Engineer: A glutamate on a strand of the target, the Mth938-like domain-containing protein from Burkholderiales, sits among hydrophobic side chains and meets both helices of our minibinder.

The target sequence is: MKLHAERIEGTNAIARHGKDGVMVNGVQFTSSVVVPWTGLVTLWPVARFADLNTEHFAALAQHEPELILFGSGEKLRFPPASLLRTLIDRRIGFETMDTAAACRTYNVLLSEGRNVVAGLLFEH

The starting binder is: MSSEIIEEFRKIYKSLRNFLVELIIDAKENGQPGPTRILVILFIRFTRFFQFIYVRLEEEKEKKKKQ

Folding the sequences together gives this model.
């Protein structure tokens, strides 16, 4: 009872971000990462933009978000349209930004109670 | 050229999208919950509209390149 009256626990705000990674819930991630609005933050097994495929996008979509924010790295890069087709069919929004912009946008949408997933690409 | 059209679409979209994000953040930081909520809804609708148009343009470009 008391827990339900306070607020939803376990939302995943991005506390810090830089070119080397992001910090979520006190944990630093230096590899590509999936940050859903709630639940577990998981590794995203893609190290290069050119290697993005349907399985990588399915990993984002499995959370059934209203919007996916893709952080494409230091510069904005648009993924192949074929990867976005499946999101359209599932009525999932998709937005690509540089990673810094993605983190800021994710946090403000999260604070507004939106069901948002960040897919943040880090290339080494 | 269709590649040039897509690039201009991307530039215009990026500018409008960035402006909307700035408006959302500004409204949020100024403690304006009504405007913030409206702008967030508008942003999500705008993103879905762009996504639909962008995918159609890219698919038409790819189809013509393979012919």
């Amino acid at each position: 009872m008391k827990l339900h009256a306070e607020r939803i626990e376990g939302t995943n705000a991005i506390a810090r971000h830089g070119k080397d990674g992001v910090m979520v819930n006190g944990v630093q991630f230096t590899s590509s990462v999936v940050v859903p609005w709630t639940g577990l933050v998981t590794l995203w097994p893609v190290a290069r933009f050119a290697d993005l495929n349907t399985e990588h996008f399915a990993a984002l979509a499995q959370h059934e978000p209203e919007l996916i924010l893709f952080g494409s790295g230091e510069k904005l890069r648009f993924p192949p349209a074929s990867l976005l087709r499946t999101l359209i069919d599932r009525r999932i929004g998709f937005e690509t930004m540089d990673t810094a912009a993605a983190c800021r946008t994710y946090n403000v949408l999260l604070s507004e109670g939106r069901n948002v997933v960040a897919g943040l690409l880090f290339e080494h | 050229m269709s590649s040039e059209i897509i690039e201009e679409f991307r530039k215009i979209y990026k500018s409008l999208r960035n402006f909307l994000v700035e408006l959302i953040i500004d409204a949020k930081e100024n403690g304006q919950p009504g405007p913030t909520r409206i702008l967030v809804i508008l942003f999500i609708r705008f993103t879905r509209f762009f996504q639909f148009i962008y995918v159609r343009l890219e698919e038409e470009k790819e189809k013509k390149k393979k012919q």

Analyst: That is target Glu95, which forms a salt bridge with binder Arg17 and hydrogen bonds with binder Tyr13 and Thr47. Nothing here comes from an assay; structures and binding effects alike are computed predictions.

Engineer: Before I put E59D on the order sheet, does it hurt binding?

Analyst: No, it's predicted to be essentially neutral. On binder helix 2, aspartate keeps glutamate's salt bridge to target Arg85, so either length seems to serve. The starting design remains the current lead.

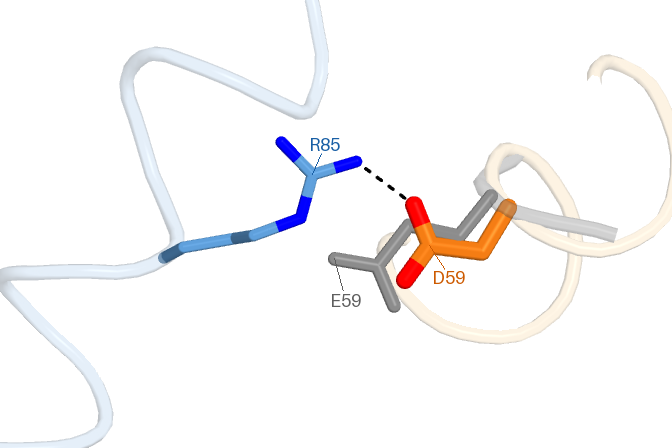
E59D beside target Arg85, with the old side chain gray, the new one orange and target residues blue. These views use one predicted model apiece and draw its polar contacts as dashes; the discussion ignores those that don't recur across predictions.

Engineer: Would T36K be considered an affinity-maturing change?

Analyst: No, it sharply erodes predicted affinity. Thr36, on binder helix 2, rests against target Glu112. Lysine might seem a natural partner for that acid, but the variant can't be placed reliably on the target, so contacts can't explain the loss.

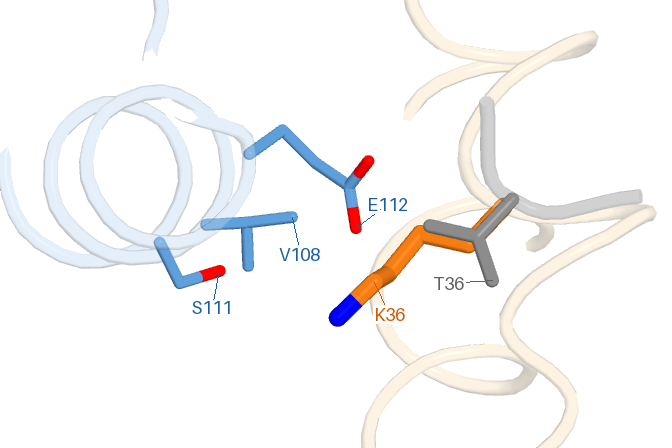
T36K with target Val108, Ser111 and Glu112.

Engineer: Good or bad for binding: Q51E?

Analyst: Neither, as modelled. Gln51, on binder helix 2, touches target Ile88 and Gly93 and hydrogen-bonds to the backbone of Ile92 and Phe94. Glutamate keeps the packing but drops those bonds, suggesting they contribute little as glutamine makes them.

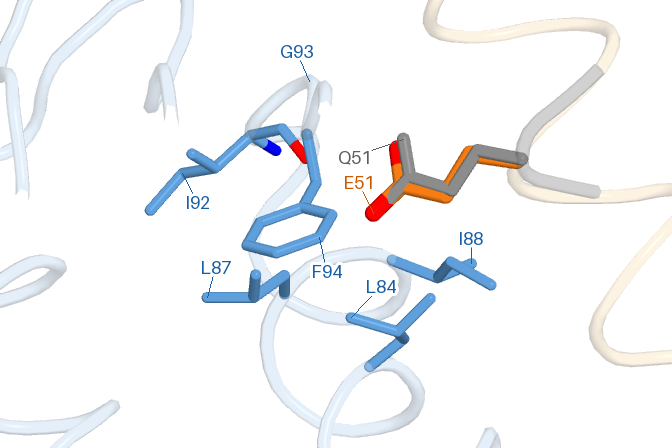
Q51E with target Ile88, Ile92, Gly93 and Phe94.

Engineer: If the F43W variant were made, would it lose grip on the target?

Analyst: Yes, its predicted grip would loosen greatly. Phe43, on binder helix 2, nestles against target Leu67, Thr105 and Leu109. Tryptophan keeps these and adds a hydrogen bond to Glu95, but binder Ile24 and Lys28 leave target Val108, and binder Val40 leaves target Glu112. The bigger ring may wedge the surfaces apart.

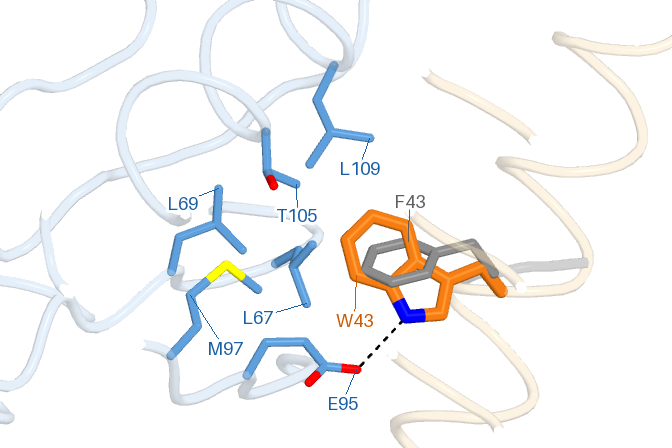
F43W among target Leu67, Glu95, Thr105 and Leu109.

Engineer: Before I order V21A, does it hurt binding?

Analyst: Yes, predicted binding suffers. This position on binder helix 1 only grazes target Met97 and Thr105 with either side chain, so the contacts don't explain it. Valine may fill space that alanine leaves empty.

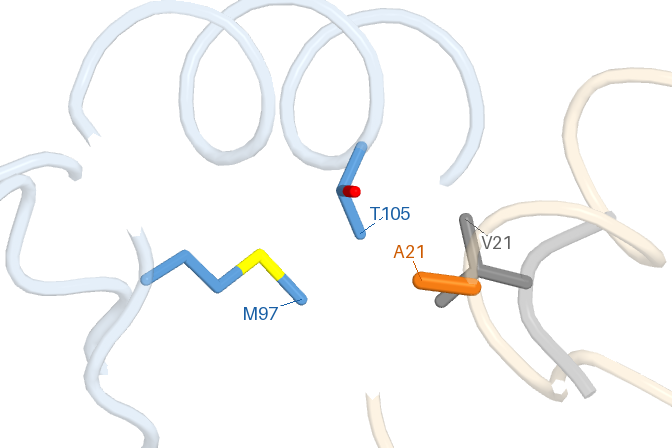
V21A near target Met97 and Thr105.

Engineer: Would F43V count as affinity-maturing?

Analyst: No, it erodes computed affinity. Valine makes no lasting contact where phenylalanine reaches target Leu67, Thr105 and Leu109, and binder Ile24 and Lys28 again lose target Val108. Taken with tryptophan, this suggests a largely hydrophobic patch sized for phenylalanine.

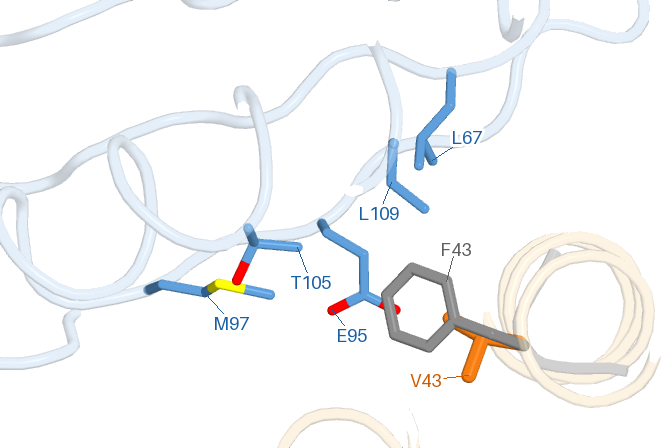
F43V with target Leu67, Thr105 and Leu109.

Engineer: Is R10W good or bad for binding?

Analyst: Neither good nor bad, by prediction. Arg10, on binder helix 1, lies against target Phe78, which tryptophan merely brushes. Binder Val21, Ile25 and Val55 gain contacts, while binder Thr47 loses some packing and its hydrogen bond to target Glu95. Those shifts may cancel.

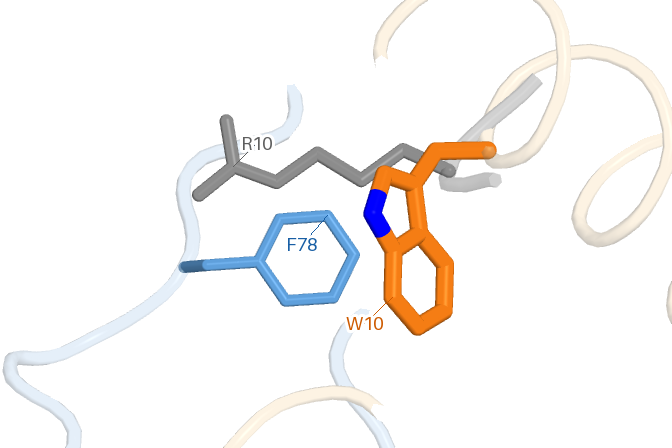
R10W beside target Phe78.

Engineer: Would a Q51N variant lose grip?

Analyst: No, its grip is expected to tighten, and it becomes the current lead. Asparagine keeps target Ile88 and the backbone hydrogen bond to Phe94, gives up Gly93 and the Ile92 bond, and now lies against Phe94. The shorter amide may fit more snugly beside the strand. Elsewhere, binder Tyr13 shifts its packing from target Glu95 to Phe78, binder Phe43 reaches Glu95, and binder Ile24 and Lys28 release target Val108. Losing that valine contact is therefore not always costly.

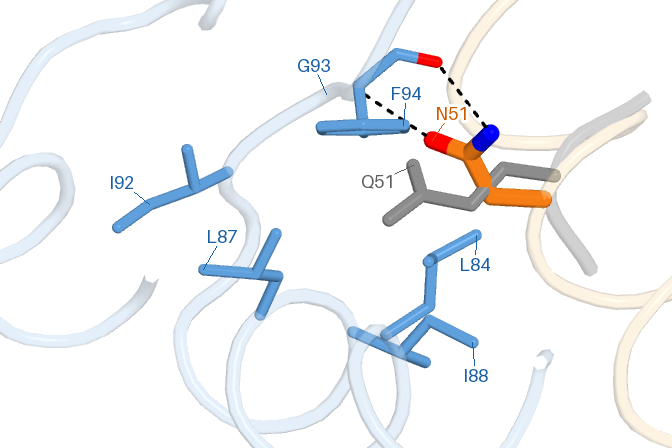
Q51N with target Ile88, Ile92, Gly93 and Phe94.

Engineer: Before N51V goes on the order sheet, does it hurt binding?

Analyst: Yes, modelled binding suffers against the current lead. Valine touches target Leu84, Ile88 and Phe94, but its side chain can't bond to the Phe94 backbone. Despite new hydrophobic contacts elsewhere, binder Thr47 loses target Phe94 and its bond to Glu95. Since glutamate sheds backbone bonds harmlessly, the cost may lie in valine's branched shape and the disturbance around it. Asn51 stays.

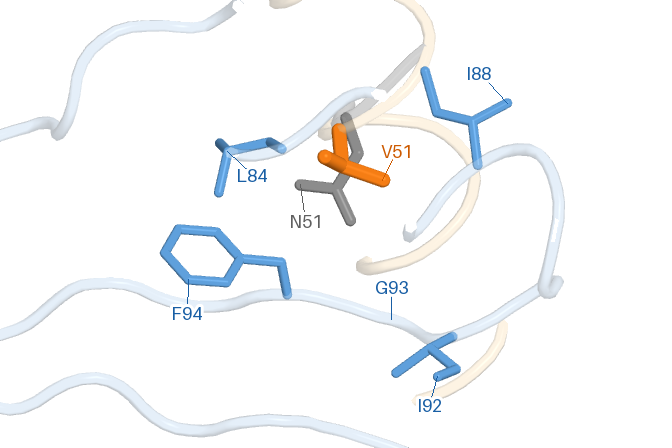
N51V with target Leu84, Ile88 and Phe94.

Engineer: Would Y13W be an affinity-maturing replacement?

Analyst: Yes, it matures predicted affinity, making Q51N+Y13W the current lead. On binder helix 1, tryptophan preserves tyrosine's contact with target Phe78 and hydrogen bond to Glu95, and also leans against that glutamate. Binder Ile25 picks up target Val108. The indole plausibly covers more surface while still offering a hydrogen-bond donor.

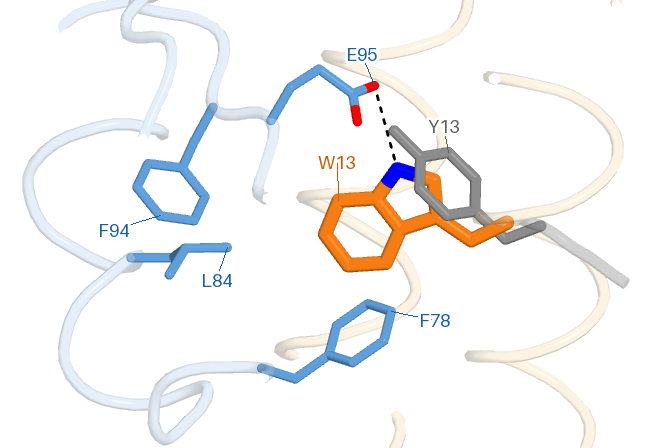
Y13W with target Phe78, Leu84, Phe94 and Glu95.

Engineer: Good or bad for binding: R48K?

Analyst: Neither, in the prediction. On binder helix 2, lysine retains arginine's hydrogen bond to the backbone of target Arg91 and adds a touch on Gly93. Either long donor seems adequate, and the current lead keeps arginine.

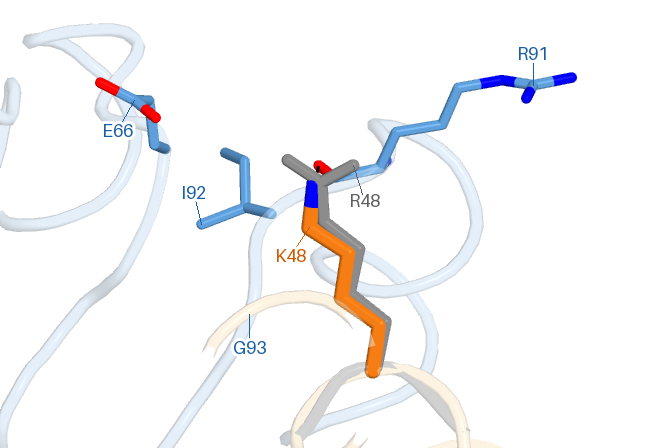
R48K near target Glu66, Arg91 and Gly93.

Engineer: If I41D were made, would it lose grip?

Analyst: No, its computed grip stays about the same. Ile41, on binder helix 2, has no persistent target partner, whereas aspartate forms a salt bridge with target Arg114. Meanwhile binder Ile44 loses that arginine and binder Val40 loses target Glu112, perhaps offsetting the gain. It isn't carried forward.

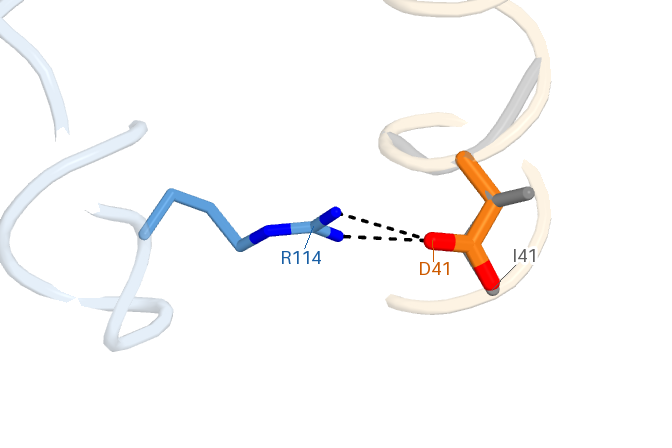
I41D beside target Arg114.

Engineer: Before I order K14V, tell me: does it hurt binding?

Analyst: No, it's expected to be essentially neutral. Lys14, on binder helix 1, contacts target Leu76; valine contacts both Leu76 and Phe78. Binder Tyr54 also gains Phe78 but loses its bond to the backbone of target Pro79, and binder Asn51 loses target Leu84. It looks like an even trade, and lysine stays.

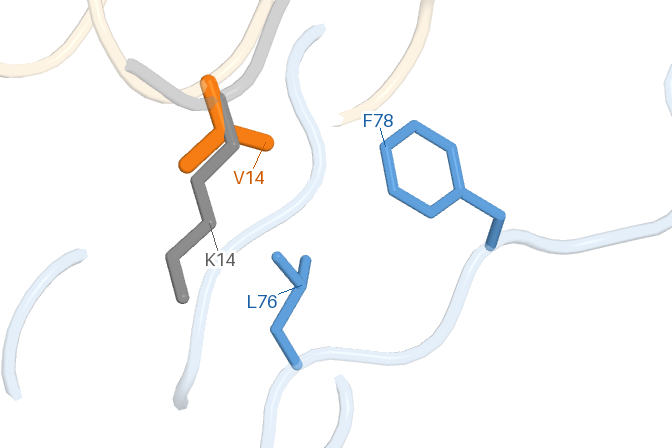
K14V with target Leu76 and Phe78.

Engineer: Would I5T mature affinity?

Analyst: No, predicted affinity stays flat. Neither side chain, early in binder helix 1, steadily engages the target. Binder Ile44 and Tyr54 lose contact with target Arg114 and Leu84, respectively, at no apparent cost. The current lead is unchanged.

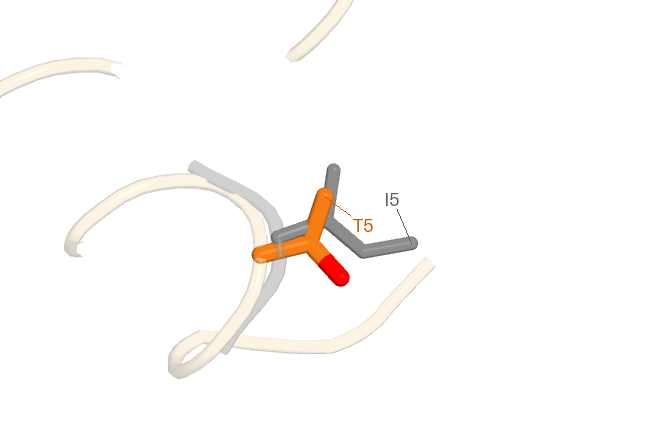
I5T, with no target residue close enough to draw.

Engineer: And I44L, good or bad?

Analyst: Neither, as computed. On binder helix 2, leucine swaps isoleucine's contact with target Arg114 for Leu67, which binder Thr47 loses. Binder helix 1 gains contacts with target Thr105 and Val108. The packing seems to be redistributed without benefit, so Ile44 stays.

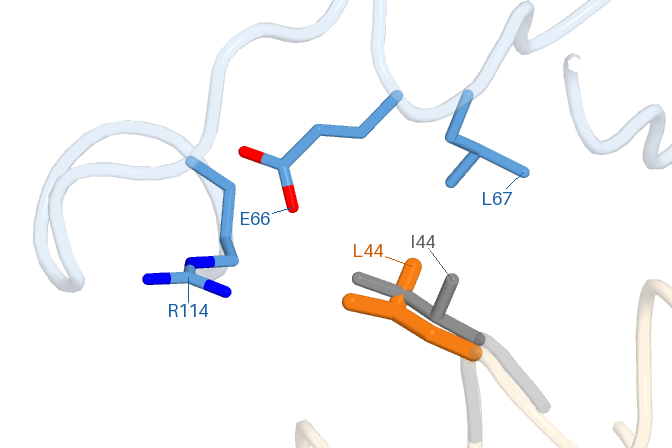
I44L with target Glu66, Leu67 and Arg114.

Engineer: Would the K28N variant lose grip on the target?

Analyst: Yes, its modelled grip would loosen. Lys28, on binder helix 1, forms salt bridges with target Glu6 and Glu112 and a hydrogen bond with Ser111. Asparagine only rests against target Val108, which binder Ile24 gains and Ile25 loses. This acidic spot probably needs lysine's charge and reach.

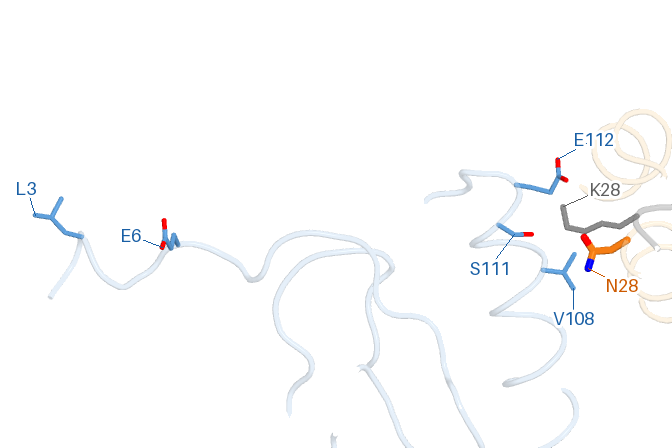
K28N with target Glu6, Val108, Ser111 and Glu112.

Engineer: Which design comes out best overall?

Analyst: Q51N+Y13W, predicted to be far better than the start, with a confidently modelled interface.

Its sequence is: MSSEIIEEFRKIWKSLRNFLVELIIDAKENGQPGPTRILVILFIRFTRFFNFIYVRLEEEKEKKKKQ

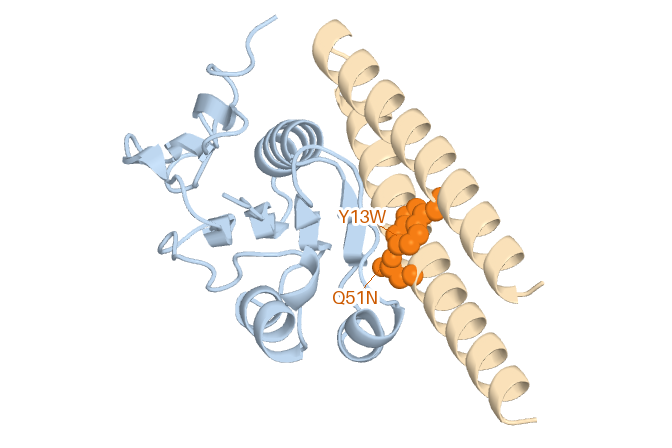
The final complex, with the target pale blue, the binder pale orange and the Q51N+Y13W side chains as orange spheres.

Engineer: So what does this target want from a binder?

Analyst: The predictions favor surrounding target Glu95 with binder Trp13, Arg17 and Thr47: a broad aromatic donor, a positive charge and a small hydroxyl. They favor a short amide at binder position 51 beside the backbone of target Phe94, phenylalanine at 43 against target Leu67 and Leu109, and a long cation at 28 for target Glu6 and Glu112. Binder Tyr54 and Val55 cover the target helix around Ala81 and Leu84, while either acid at 59 pairs with target Arg85.

The replacements tried at binder positions 5, 10, 14, 41, 44 and 48 make little predicted difference, even when they add contacts. The predictions advise against enlarging or shrinking Phe43, trimming Val21 to alanine, or putting lysine at 36, valine at 51 or asparagine at 28.